Reshaping a minibinder against a Vibrio DUF2799 protein

The target was a DUF2799 domain-containing protein from Vibrio, possibly just one domain of it: MKHLLLSLTFFVLAGCASQNDLPKTNDASVWETYGKDQAAQGHIELTKEQLIEQKSDINNEAVQAYHQGYMVGQNQYCSQNPSALGRSGEYYRGICDDIDPYFRKRYLDSSSDHARGM

The starting design was a 64-residue minibinder: DPSADRFIRMARAIIEFFRQNPEAARRQAPGYRRRVRRFMRENKSPEFQEEAALFLLTLRRLLD

The site centred on a helical stretch of the target from E61 to S79, flanked by E32, E45 and a patch around D98, I99 and D100. The binder faced it mainly with its first two helices. Every structure and every effect on binding was a computational prediction, and none was measured. Each candidate was made from the current lead, initially the starting design, and compared with it.

1. We begin with F7Y, in the binder's first helix, where F7 only grazed target Q68. The binder bearing it was predicted to underperform the current lead. It had no reliable modelled placement, so the cost of the added hydroxyl went unexplained.

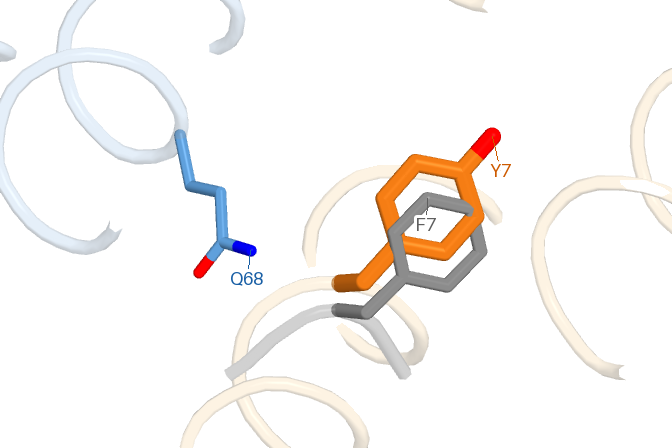
F7Y near target Q68, with the old side chain gray, the new one orange and target residues blue. Here and below, any dashes link polar atoms that lie close in one sampled model; a bond that most other predictions lack is treated as absent in the text.

2. Next came I14L, R35L and R38K. Binder I14 lay against target M71 and N75, R35 paired with target E45 and touched M71, and R38 had no lasting partner. Predicted binding fell sharply, and the pose became uncertain. Leucine cannot keep a salt bridge, which may have mattered, but the three replacements could not be separated.

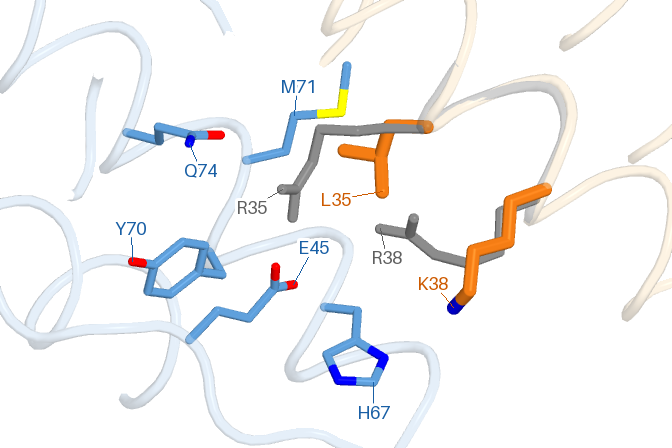
R35L and R38K, overlaid on the earlier pose, with target E45, H67, Y70, M71 and Q74.

3. This candidate combined S3H and R27Y. Binder S3 brushed target Q64 and Q68, while R27, in the second helix, formed a salt bridge with target D100 and lay near Y102 and the like-charged R106. For binding, the pair was predicted to be detrimental. No dependable pose emerged, leaving the loss of that bridge as just one possible cause.

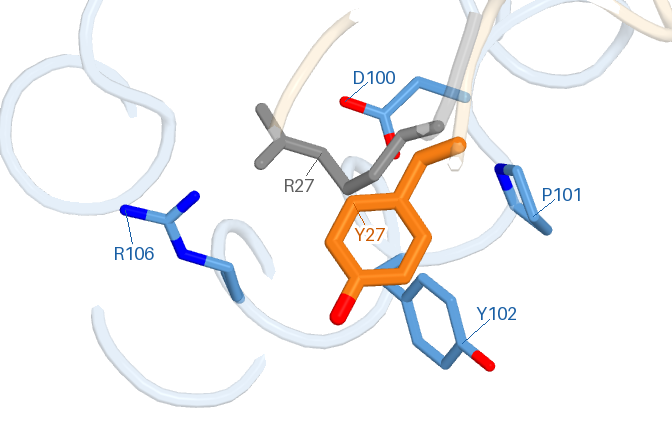
R27Y with target D100, P101, Y102 and R106.

4. S3A, R6K and F7M all changed the start of the first helix. Binder S3 and F7 made only glancing contacts, whereas R6 rested on target E32 and A65, paired with E61 and hydrogen-bonded to Q68. The resulting binder was predicted to trail the current lead. Lysine preserved the charge, but without a trustworthy pose the setback could not be traced.

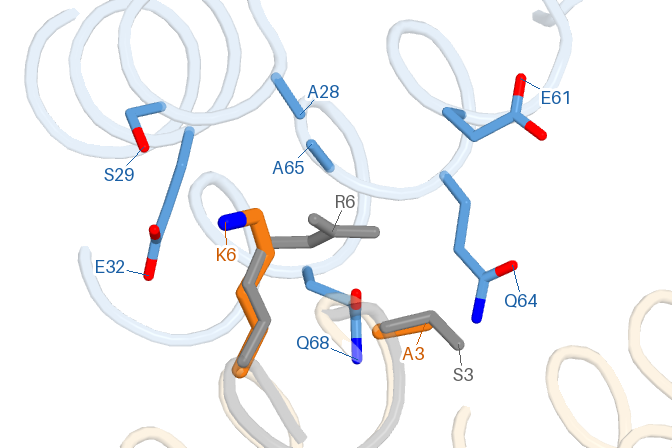
R6K and S3A with target A28, S29, E32, E61, Q64, A65 and Q68.

5. F7A and F17N removed two aromatic rings from the binder, one skimming target Q68 and the other lying on target N75 and S79. Predicted binding rose greatly, and this became the current lead. A7 still skimmed Q68, while N17 hydrogen-bonded to N75 and S79. Binder Q28 gained a bond to the target's C78 backbone, though binder Y32 lost its bond to N75. An amide plausibly suited those polar partners better than a ring, although both replacements came together.

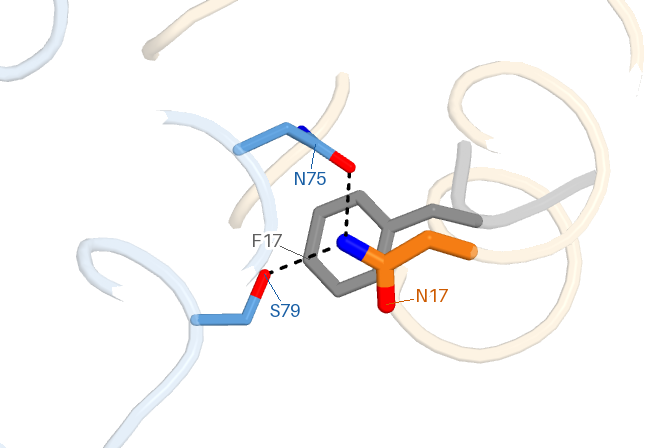
F17N with target N75 and S79.

6. A29G changed a second-helix residue with no steady hold on the target. As far as predicted binding went, it was neutral, and the current lead stayed. Glycine made no contact either. Neighbouring binder residues R27 and Q28 gained bonds to the target's backbone, apparently without net benefit.

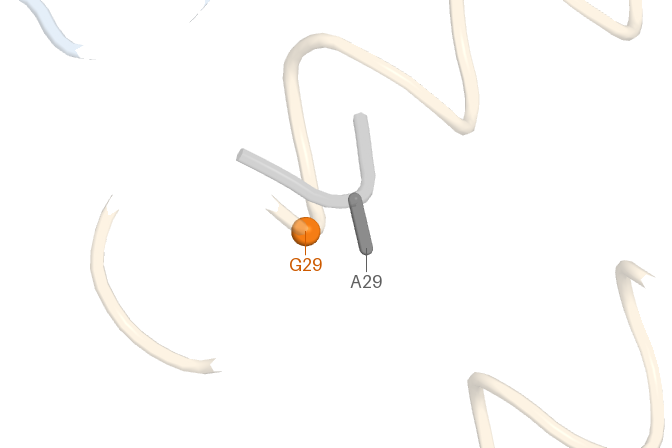
A29G, with no target residue close enough to be drawn.

7. Then came S3N, where the binder's serine lightly touched target Q64 and Q68. This binder was predicted to underperform the current lead. Yet N3 hydrogen-bonded to Q68, and binder Q28 to target S79. The contacts did not explain the decline, a reminder that extra hydrogen bonds guarantee nothing.

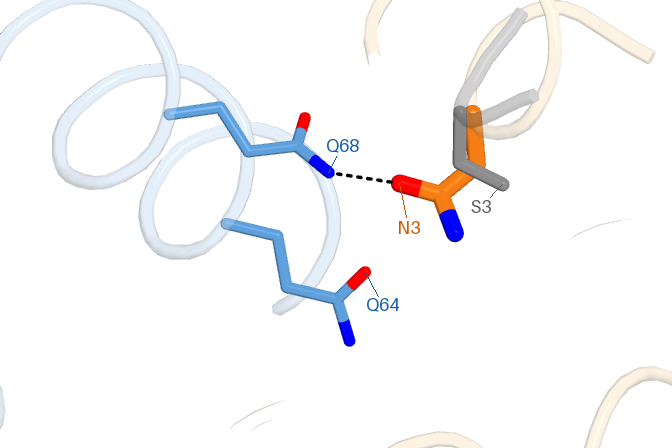
S3N with target Q64 and Q68.

8. I14K replaced the binder isoleucine nestled against target M71 and N75. The computed effect on binding was a large decrease, with no credible pose. Putting a charge against methionine, where a branched hydrophobic side chain had fitted, was probably costly.

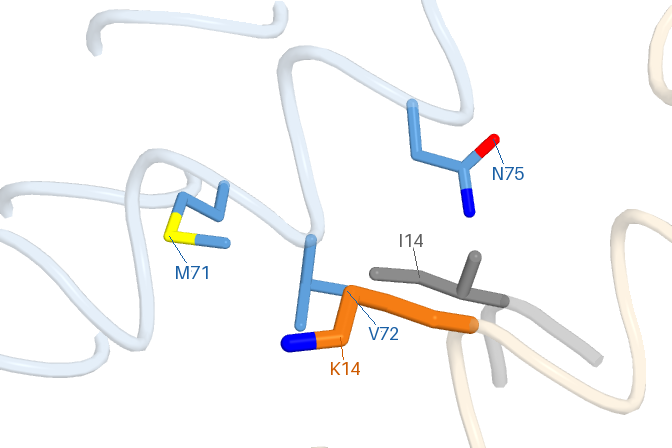
I14K with target M71, V72 and N75.

9. A7F restored the binder's ring at a position just touching target Q68, and E23D shortened a residue with no regular target contact. The pair was predicted to be neutral for binding and was not kept. F7 touched Q68 only lightly, and D23 found no partner. This suggested that F17N had supplied most of the gain in candidate 5.

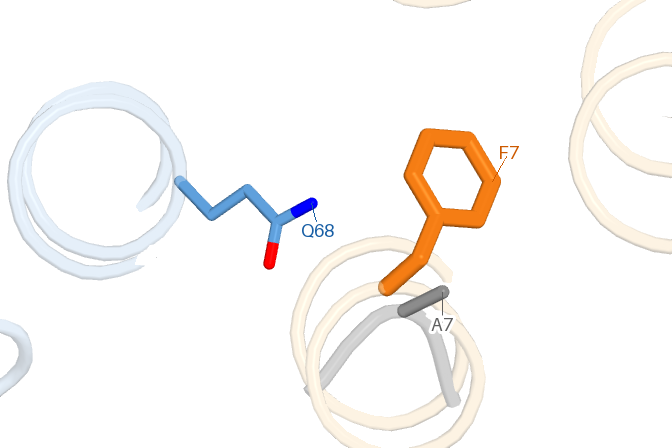
A7F beside target Q68.

10. N17A removed the binder amide that hydrogen-bonded to target N75 and S79. The binder bearing it was predicted to fall far behind the current lead, and its placement was uncertain. Since both phenylalanine and alanine fared poorly here, asparagine's advantage probably lay in its hydrogen bonds rather than simply its smaller size.

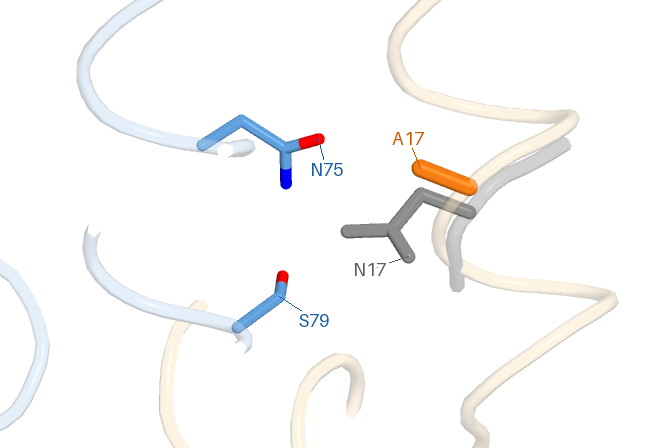
N17A with target N75 and S79.

11. R27D came with F39Y. Binder R27 paired with target D100 close to R106, and F39 lay across target H67, Q68 and M71. Predicted binding dropped steeply. D27 gained a salt bridge to R106 but faced the like charge of D100, and Y39 retained only M71. Binder I14 also lost target M71, and binder R35 its bridge to target E45. Either replacement could have unsettled the interface.

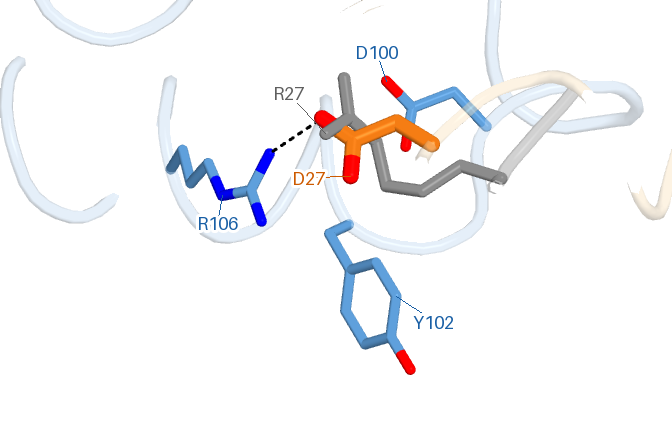
R27D with target D100, Y102 and R106.

12. R9L and I14H altered the binder's first helix, where R9 formed a salt bridge with target E32 and I14 sat against target M71 and N75. For binding, they were predicted to be strongly detrimental, and no firm pose resulted. Losing the charge pair or putting a polar ring beside methionine could each have contributed.

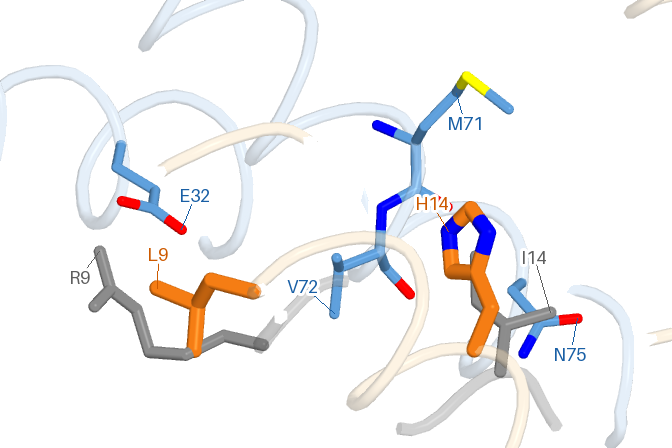
I14H and R9L with target E32, M71, V72 and N75.

13. R6A trimmed a binder arginine that contacted target E32, A65 and Q68 and formed a salt bridge with E61. This binder was predicted to outperform the current lead, and took its place. A6 touched only Q68, but the binder's A7 backbone now hydrogen-bonded to that residue, and binder R9 settled against target E32. Perhaps removing the long side chain let the helix seat better, outweighing the lost bridge.

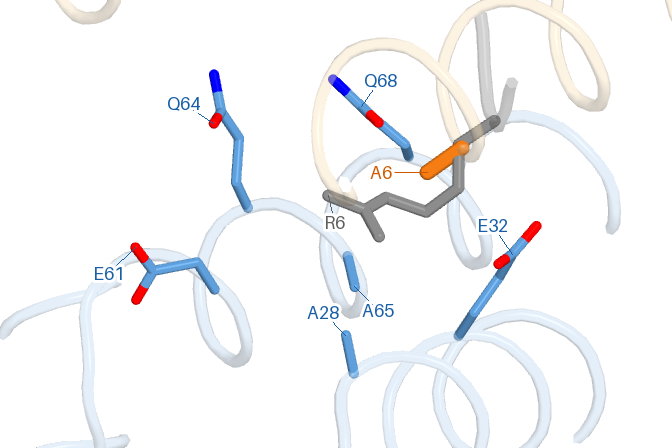
R6A with target A28, E32, E61, Q64, A65 and Q68.

14. I14L was paired with F48K. Binder I14 contacted target M71 and N75, while F48, in the third helix, grazed target Q68. The predicted change in binding was a decrease. K48 hydrogen-bonded to target Q64, but L14 kept only N75, and binder F39 lost target H67 and M71. Poorer packing around M71 was a plausible reason, though neither replacement was tested alone.

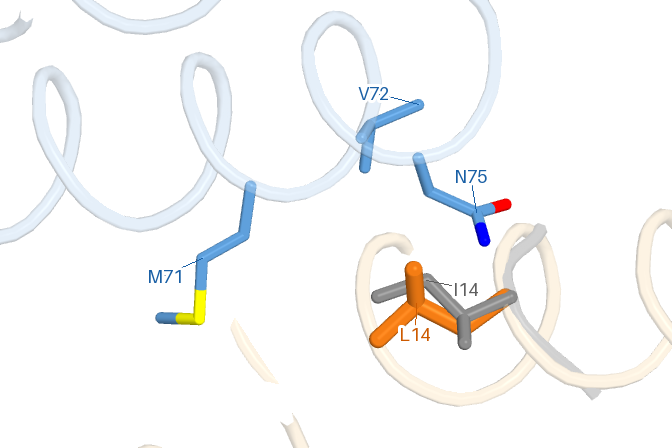
I14L with target M71, V72 and N75.

15. Next were A13K and R35N. Binder A13 sat against target V72, and R35 paired with target E45, leaned on M71 and hydrogen-bonded to Q74. The combination was predicted to be very detrimental to binding, and gave no convincing pose. Lysine may have crowded the valine, and asparagine lacked arginine's reach and charge.

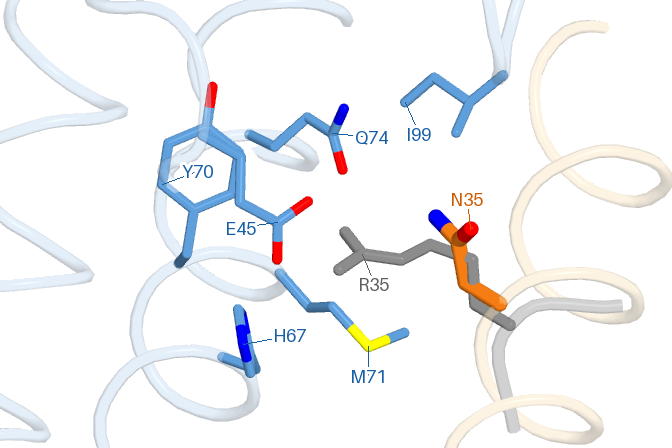
R35N with target E45, H67, Y70, M71, Q74 and I99.

16. S3N returned alongside R33Q and F39M. Binder S3 brushed target Q64 and Q68, R33 had no stable partner, and F39 rested on target H67 and M71. This binder was predicted to outperform the current lead, and all three replacements were carried forward. N3 hydrogen-bonded to Q68 and the target's E61 backbone, M39 reached Q68 as well as H67 and M71, and Q33 stayed unengaged. S3N had lost ground in candidate 7, so the intervening R6A may have made room for it, or its companions, perhaps the flexible methionine, supplied the gain.

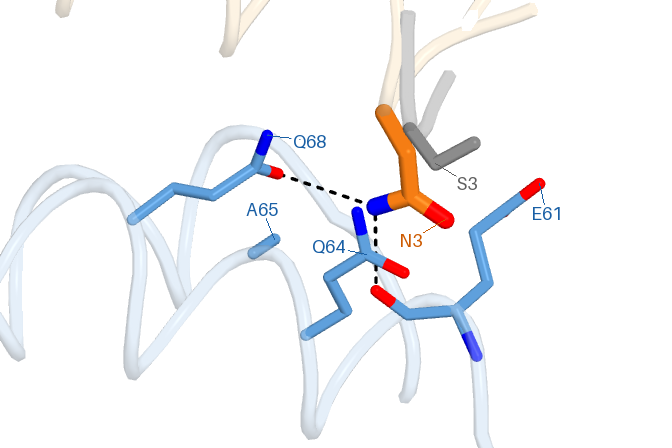
S3N with target E61, Q64, A65 and Q68.

17. A29G was now combined with Y32V. Binder A29 had no persistent contact, whereas Y32 spanned target M71, N75 and I99. Predicted binding increased, making this the current lead. V32 kept only I99, and G29 still had no partner. Binder A24 now met target S79, while binder Q28 left target D100 to engage C78 and the N75 backbone. Because A29G had been neutral in an earlier design, the smaller valine was the likelier cause, perhaps letting the second helix settle closer.

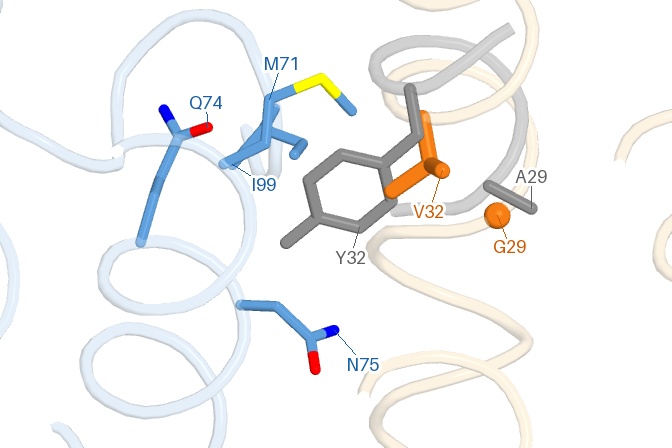
Y32V and A29G with target M71, Q74, N75 and I99.

18. N3G and N17A removed two binder amides. N3 hydrogen-bonded to target Q68 and the E61 backbone, and N17 to target N75 and S79. The pair was predicted to be highly detrimental to binding. G3 merely grazed Q68 and A17 merely grazed N75, with the hydrogen bonds of both positions gone. N17A had been costly alone, so the share due to N3G remained unclear.

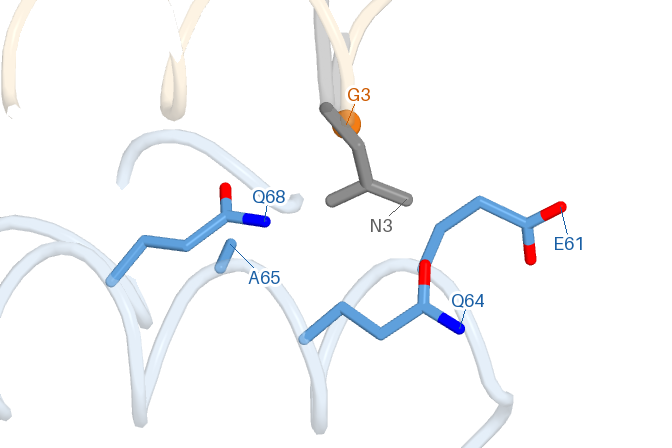
N3G with target E61, Q64, A65 and Q68.

The best design overall was candidate 17, carrying S3N, R6A, F7A, F17N, A29G, Y32V, R33Q and F39M. It had a confidently modelled interface and was predicted to bind far better than the start.

Its sequence was: DPNADAAIRMARAIIENFRQNPEAARRQGPGVQRRVRRMMRENKSPEFQEEAALFLLTLRRLLD

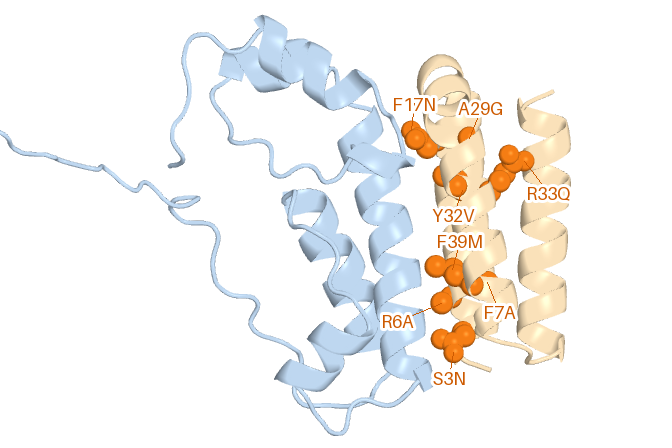
The final complex, with the target pale blue, the binder pale orange and side chains that differ from the start as orange spheres.

So what did this target want? Most clearly, the predictions favored asparagine at binder position 17, hydrogen-bonding to target N75 and S79, and isoleucine at 14, against target M71. Binder M10, A13 and M39 completed the hydrophobic cover over target M71 and V72. Around that core, the favored designs kept binder R9, R27 and R35 opposite target E32, D100 and E45, although those arginines were only ever replaced in combination.

The predictions also favored a small residue at binder position 6 and probably at 32, beside target I99. Binder Q28 supplied polar contacts to target N75 and S79, while asparagine at 3, facing target Q68, succeeded only in the company of other changes. They argued against lysine at 14, alanine or phenylalanine at 17, and tyrosine at 7, and cautioned against giving up packing on target M71 by altering position 14 or giving up the salt bridge at 35.